Side chain choices for a minibinder against a Rho-binding antiterminator

The most distinctive feature of this site is an aspartate on a target helix, with a glutamate and a second aspartate close by in the sequence. Together they make a strongly acidic patch, and right next to it is a greasy loop containing leucines and a proline. A binder here has to handle both characters at once. The target is the Rho-binding antiterminator from Oscillospiraceae (the sequence may be one domain of it), and the binder is an 86-residue minibinder. All structures and outcomes here are computed, not measured: a model's interface score was used to judge binding in silico. Whether any of these designs really binds is unknown.

Target sequence: MKTYTVNQTEICIEGITRTTYGLTGETVEISDISLDREKVEALAERCSRLEVSECHLYDIVEDSYGLPL

Starting binder sequence: SEELKKEESYKKARLLLFLFVKALVKENNPELAREYLSEIKEELREISEIKEGVFEYASEIFVLFPDISPEEAERIVEALEKFINQ

Here is the predicted structure of the unmutated complex.
Amino acid sequence: MKTYTVNQTEICIEGITRTTYGLTGETVEISDISLDREKVEALAERCSRLEVSECHLYDIVEDSYGLPL
Amino acid sequence: SEELKKEESYKKARLLLFLFVKALVKENNPELAREYLSEIKEELREISEIKEGVFEYASEIFVLFPDISPEEAERIVEALEKFINQ
Repeated sequence: MKTYTVNQTEICIEGITRTTYGLTGETVEISDISLDREKVEALAERCSRLEVSECHLYDIVEDSYGLPL
Repeated sequence: SEELKKEESYKKARLLLFLFVKALVKENNPELAREYLSEIKEELREISEIKEGVFEYASEIFVLFPDISPEEAERIVEALEKFINQ
């Protein structure tokens, strides 16, 4: 069973701190995917439901940037 | 080297696959989708060793298109496989 959860990271750009969201799998972690928590939460749910292979996770995230998440 | 060539070909095929699905689902542009499909076929003809990985990716990319039902996704992947293997 493939389960993905949302992680969060604080970044500081020009004195402004922002929370970014990413994906955490069993052995793979991708940080800073989007500032939109709800979109990353939806992506985590879909990746878990469809049992997306960790070996393709980076490719899928990279391709997601061609779509508004 | 041959390994670098395979990796670049896989990345190209993966991108073409993403663009194919986007053209079909988001843009409702079947003529553009068919152009991408033809490019995928050429890429897989050039380096056939990446074919299985490309089809595996095709089965998983539908996570990016939440409006597609599992049945629609299955039909699209089946059509892709048929076109590429003919």

The aspartate is the target's Asp59, and its acidic neighbours are Glu62 and Asp63. In the starting model, the binder's Arg14, on helix 1, packed against Asp59 and formed salt bridges with all three acids. Also on helix 1, Tyr10 hydrogen-bonded to Asp59 and Phe18 packed on the target's Asp63, Gly66 and Leu67. Binder helix 3 supplied Glu60, which hydrogen-bonded to the target's Ser53 and His56, along with Tyr57, Val63 and Leu64. Each step below was compared with the best design so far, which I'll call the baseline.

In our computational screen, step 1, the combination K26N, E60D, V63P and F65S, was predicted to weaken binding by a large margin, so the baseline stayed as it was. In the baseline, Lys26 and Phe65 both packed on the target's Leu67, Glu60 held Ser53 and His56, and Val63 packed on a group including Leu50 and Ile60 while its backbone hydrogen-bonded to Arg46. The model gave no reliable placement for the variant, so there are no new contacts to read. One likely contributor is that serine is too small and polar to replace phenylalanine against a leucine, but with four substitutions made together none can be singled out.

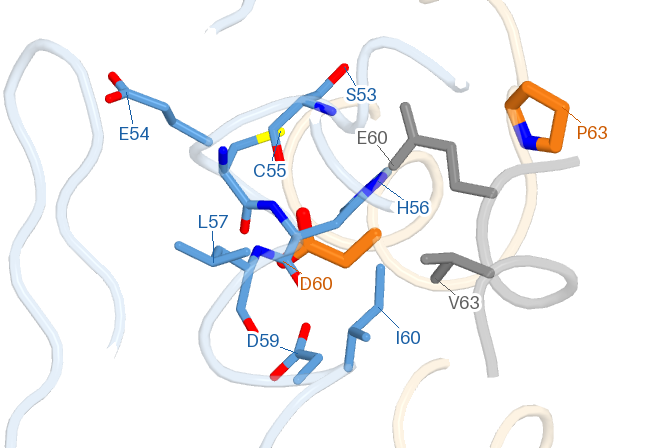
Close-up of V63P and E60D laid onto the earlier design's pose, with the old side chains gray, the new ones orange, and the target's Ser53, Glu54, Cys55, His56, Leu57, Asp59 and Ile60 in blue. The close-ups each come from a single predicted structure, whose polar contacts are dashed; the text goes by what most predictions agree on, which may be fewer bonds.

Step 2 assessed E60M alone; the binder was predicted to fall far short of the baseline, and the substitution was dropped. Glu60 had packed on the target's Val52, Ser53 and His56 and hydrogen-bonded to both the side chain and backbone of Ser53 and to His56. The variant had no dependable pose, but methionine has no charge and cannot make those side-chain hydrogen bonds, which probably explains the loss.

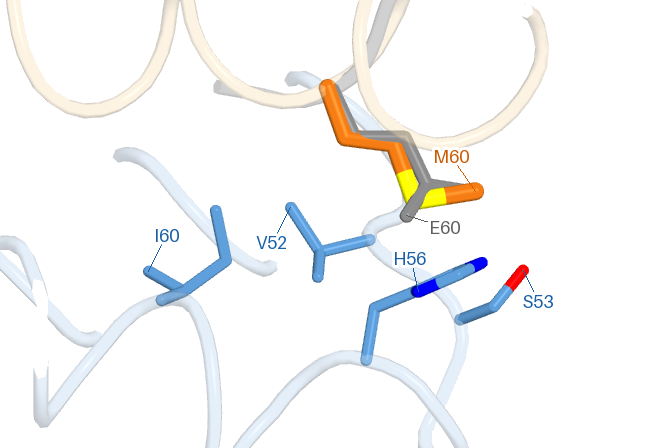
Close-up of E60M, with the target's Val52, Ser53, His56 and Ile60.

In step 3, S38R plus A73R left the binder a much weaker one by the model's prediction, and the baseline was kept. Neither Ser38 on helix 2 nor Ala73 on helix 4 had a steady contact with the target, and the modelled variant could not be placed with confidence. The contacts therefore don't explain this result, and the pair doesn't show which arginine mattered.

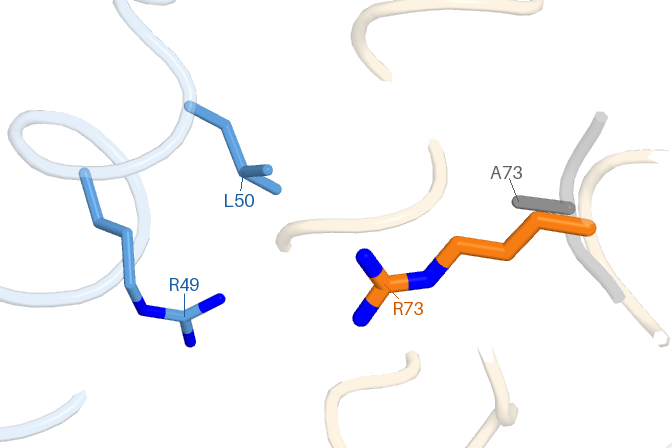
Close-up of A73R laid onto the earlier design's pose, with the target's Arg49 and Leu50.

The outcome of step 4, E35K, I47S, E60D and I84V together, was a predicted gain in binding to the target, and all four became part of the new baseline. Positions 35, 47 and 84 had no steady target contact before or after. Asp60 packed only on the target's Val52, but kept its hydrogen bonds to the backbone of Ser53 and to His56. It gave up the bond to the Ser53 side chain, and Lys22 and Lys26 stopped packing on Leu67. Fewer contacts alongside a better prediction means the contact list doesn't account for the gain, and no single substitution can be given the credit.

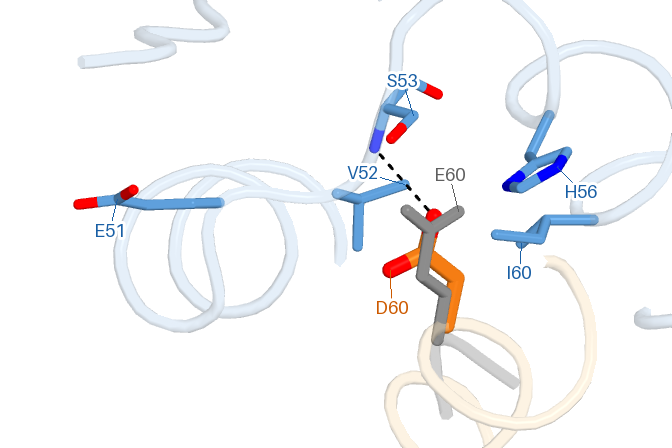
Close-up of E60D, with the target's Glu51, Val52, Ser53, His56 and Ile60.

For step 5, P66Q was predicted in the screen to weaken binding, a plain loss, so Pro66 stayed. This residue sits in the loop after binder helix 3 and packs on the target's Arg46. Gln66 packed on Arg46 as well, so the listed contacts don't explain the drop.

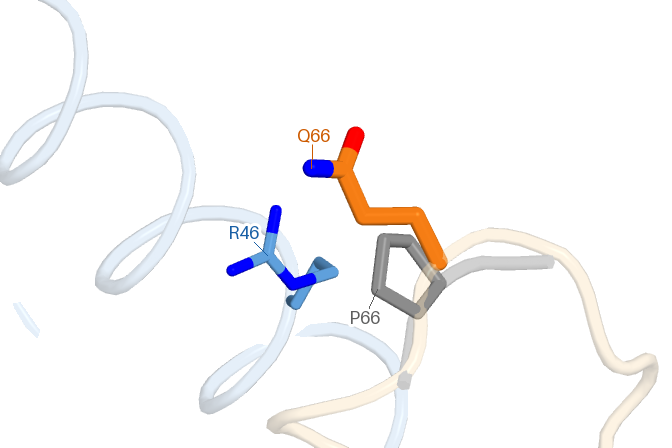
Close-up of P66Q, with the target's Arg46.

Step 6 assessed E2L and E56S; the binder was predicted to perform about like the baseline, which was left unchanged. Residue 2 had no steady target contact with either side chain. Glu56 only grazed the target's His56, while Ser56 hydrogen-bonded to it. That extra bond brought no visible benefit, though an opposing effect from E2L can't be excluded.

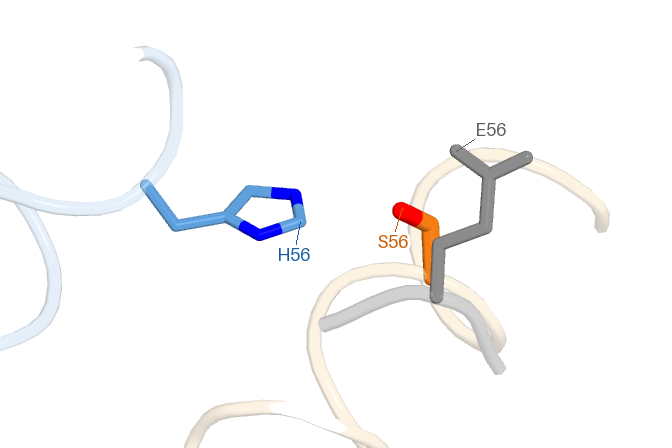
Close-up of E56S, with the target's His56.

Step 7, Y10R with D60Q, left the binder far weaker according to the model, and neither substitution was kept. Tyr10 had made light contact with the target's His56 and Asp59, and Arg10 had no steady contact at all, despite the acids nearby. Gln60 still packed on Val52 and bonded to the backbone of Ser53, but it exchanged the hydrogen bond to His56 for one to the Ser53 side chain. Elsewhere, Lys22 gained a hydrogen bond to the backbone of Gly66 and Glu56 packed on His56. Losing the negative charge at position 60 may have hurt, but the two substitutions were not separated.

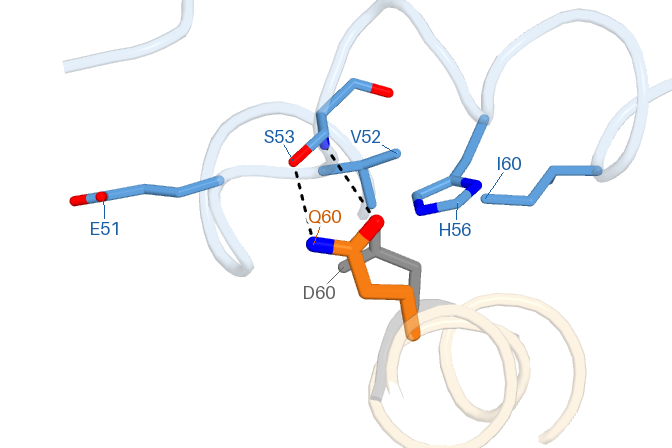
Close-up of D60Q, with the target's Glu51, Val52, Ser53, His56 and Ile60.

The outcome of step 8, L64F together with A73R, was a predicted gain in binding, and both went into the new baseline. Leu64 had packed on the target's Ile60, Asp63 and Ser64; Phe64 kept those and added Leu67 and Leu69. The larger aromatic ring probably covers more of the greasy loop. Arg73 packed on Leu50 but sat near Arg49, which carries the same charge. Other contacts moved too: Tyr10 hydrogen-bonded to Asp59, Lys11 formed a salt bridge with Glu62, and Phe18 exchanged Gly66 for Pro68. Tyr57 lost a bond to the backbone of Asp59, and Val63 lost its packing on Cys47. The credit belongs to the pair.

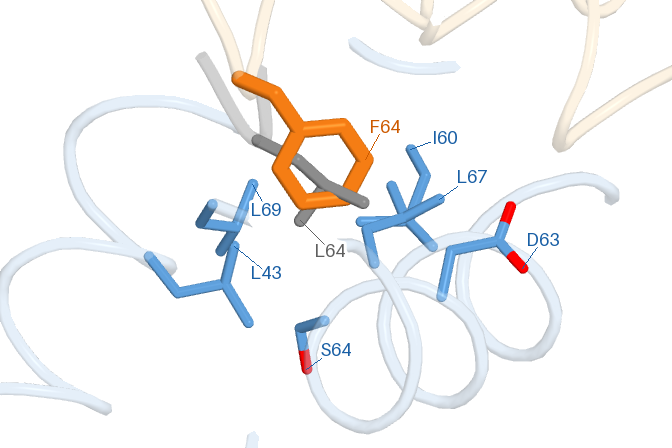
Close-up of L64F, with the target's Leu43, Ile60, Asp63, Ser64, Leu67 and Leu69.

Step 9 tried D60E by itself, which our screen predicted to weaken binding plainly, so Asp60 remained. Glu60 recovered packing on the target's His56 and the hydrogen bond to the Ser53 side chain while keeping what Asp60 had, and Val63 regained Cys47. On contacts alone it looks richer, so they don't explain the loss. The shorter acid may simply suit the space better.

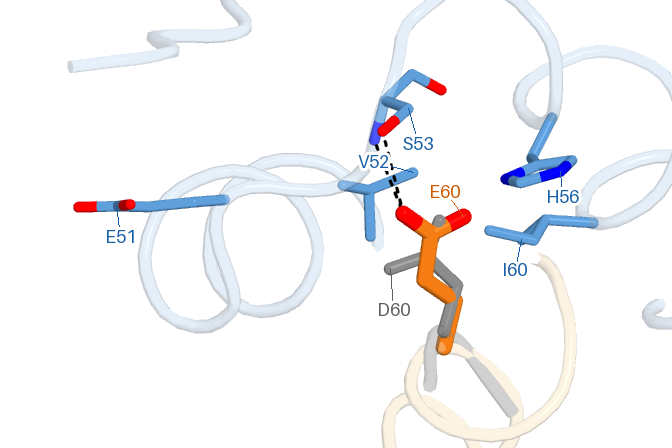
Close-up of D60E, with the target's Glu51, Val52, Ser53, His56 and Ile60.

Step 10 assessed R14Q with D60E; the binder was predicted to do far worse than the baseline, which was retained. Arg14 had packed on Asp59 and made salt bridges with Asp59, Glu62 and Asp63, and no trustworthy pose came back for the variant. D60E alone had cost less, so much of the extra loss probably comes from R14Q, since glutamine is uncharged and cannot form salt bridges.

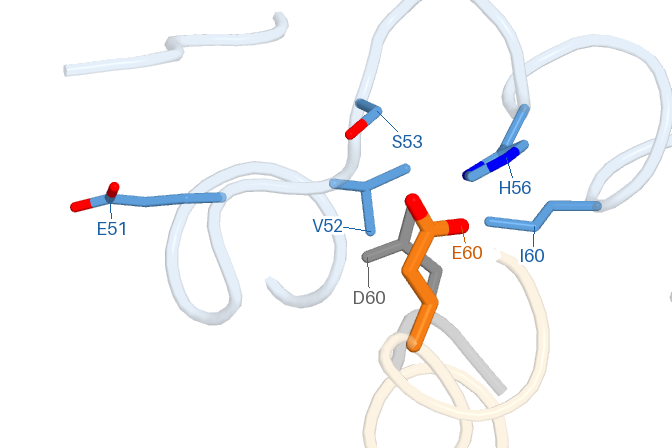
Close-up of D60E laid onto the earlier design's pose, with the target's Glu51, Val52, Ser53, His56 and Ile60.

In step 11, E56T and Y57P left the binder much weaker by prediction, and both were dropped. Glu56 had little contact with the target's His56, whereas Tyr57 packed on His56, Asp59 and Ile60 and hydrogen-bonded to Asp63. The model didn't settle on a pose for the variant. Proline has neither an aromatic ring nor a hydroxyl to replace what Tyr57 was doing, which is a likely reason, although the pair was not split.

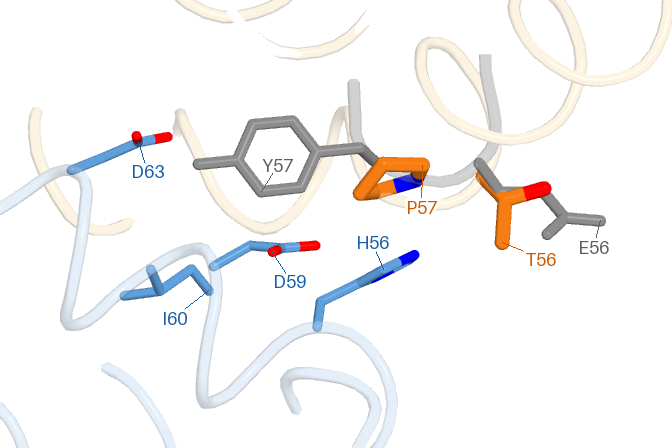
Close-up of Y57P and E56T laid onto the earlier design's pose, with the target's His56, Asp59, Ile60 and Asp63.

The outcome of step 12, R14K alone, was a large predicted loss of binding, and Arg14 stayed in the baseline. Lysine keeps the positive charge, yet the model found no convincing placement with it. Positive charge by itself therefore seems not to be enough opposite Asp59, Glu62 and Asp63. Arginine's larger, flatter charged group may be what suits three acids.

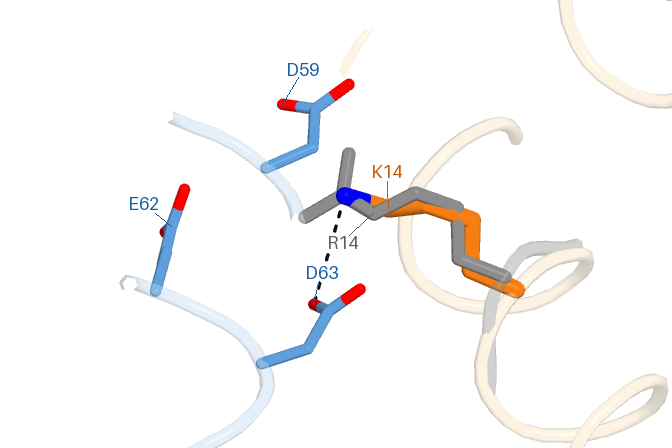
Close-up of R14K, with the target's Asp59, Glu62 and Asp63.

For step 13, K22M and F64I were together predicted in the screen to weaken binding greatly, and the baseline was kept. Lys22 had hydrogen-bonded to the backbone of the target's Pro68; Met22 packed on Leu67 and Pro68 instead. Ile64 kept only Asp63 and Ser64, losing Ile60, Leu67 and Leu69. The whole pose shifted, and Lys11's salt bridge with Glu62 and Phe18's packing on Pro68 went too. The smaller, non-aromatic isoleucine probably covers the loop less well, but K22M may share the blame.

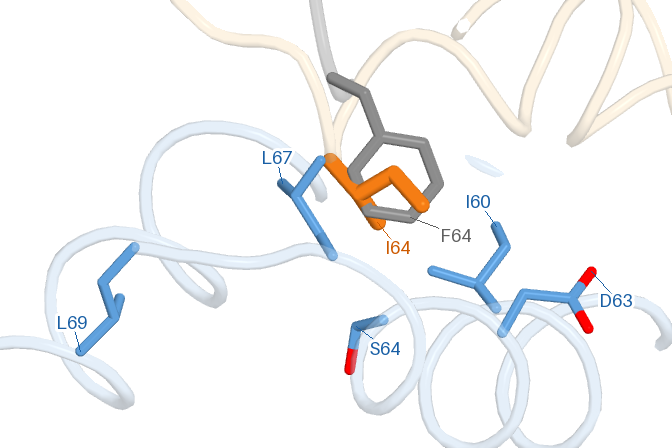
Close-up of F64I, with the target's Ile60, Asp63, Ser64, Leu67 and Leu69.

Step 14 assessed L15I and L19F; the binder was predicted to perform much like the baseline, so neither was carried forward. Residue 15 only brushed the target's Leu67 in both versions. Phe19 packed on Pro68, where Leu19 had hardly reached it, but Phe64 lost its packing on Leu67. The new contact and the lost one may roughly have cancelled out.

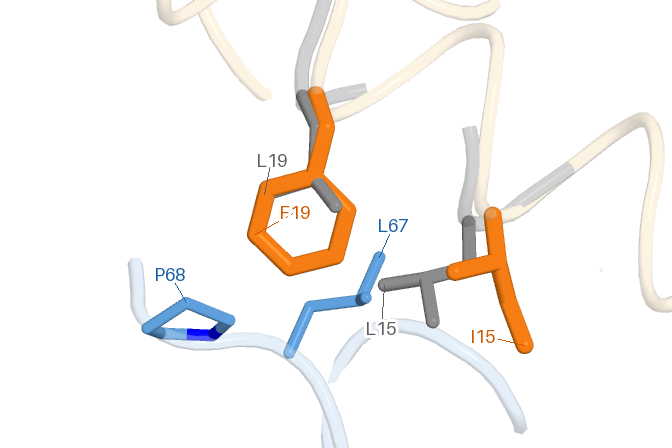
Close-up of L19F and L15I, with the target's Leu67 and Pro68.

Step 15, R14H, left the binder far weaker in the model's estimate, and Arg14 was kept. The contacts at stake were again the packing on the target's Asp59 and the salt bridges with Asp59, Glu62 and Asp63, and again there was no reliable pose. Histidine is smaller and often uncharged near neutral pH, so it is probably a poor stand-in.

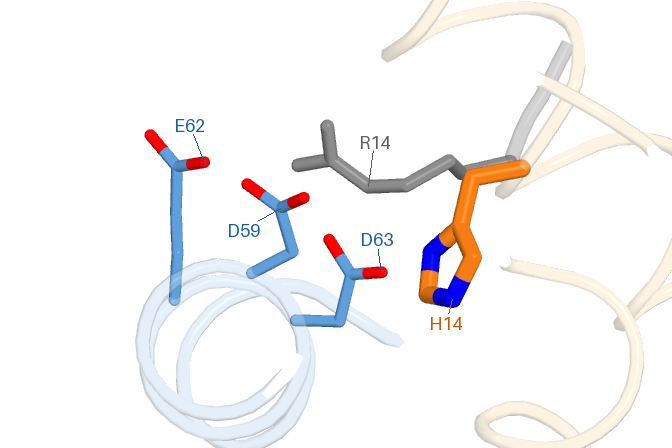
Close-up of R14H laid onto the earlier design's pose, with the target's Asp59, Glu62 and Asp63.

The outcome of step 16, I61V, was a predicted gain in binding, and the substitution was carried forward. Residue 61 is on helix 3 but had no steady target contact as either isoleucine or valine. Tyr10 added packing on the target's Asp59, while Tyr57 lost its packing on Ile60. That small exchange doesn't clearly explain the gain.

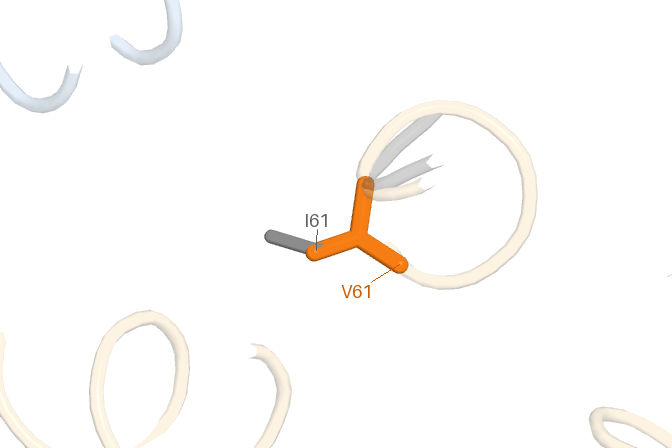
Close-up of I61V, with no target residue close enough to be drawn.

The design from step 16 was therefore the best overall, and it was predicted to bind far better than the starting one. It carries E35K, I47S, E60D, I61V, L64F, A73R and I84V.

Final binder sequence: SEELKKEESYKKARLLLFLFVKALVKENNPELARKYLSEIKEELRESSEIKEGVFEYASDVFVFFPDISPEERERIVEALEKFVNQ

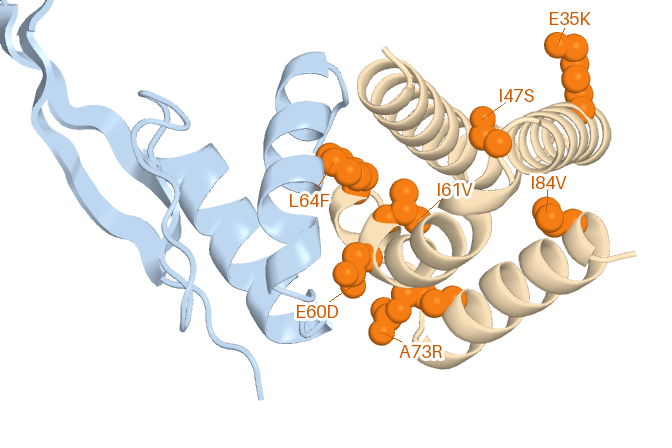
The whole final complex, with the target pale blue, the binder pale orange, and the side chains that differ from the start shown as orange spheres.

What did the predictions favor for this target? Most clearly, an arginine at binder position 14, facing the target's Asp59, Glu62 and Asp63. Lysine and histidine each did far worse alone, and glutamine did so alongside D60E. At position 60, near Val52, Ser53 and His56, they favored a short acid: aspartate beat glutamate in the direct comparison, methionine was far worse in the starting design, and glutamine was tried only with Y10R. Position 64 seems to want a large aromatic facing Leu67 and Leu69, though phenylalanine was never tested there without a partner substitution. Tyr10 and Tyr57 are worth keeping for their contacts with Asp59, His56 and Asp63, with the same caution. Pro66 was better left alone beside Arg46, and Val63 makes central contacts but was only changed within a group. Things to avoid are an uncharged residue at 14 or 60, and judging a substitution by its number of contacts, since D60E made more and was still predicted to be worse. I61V is also a reminder that a residue without steady target contact can still shift the prediction.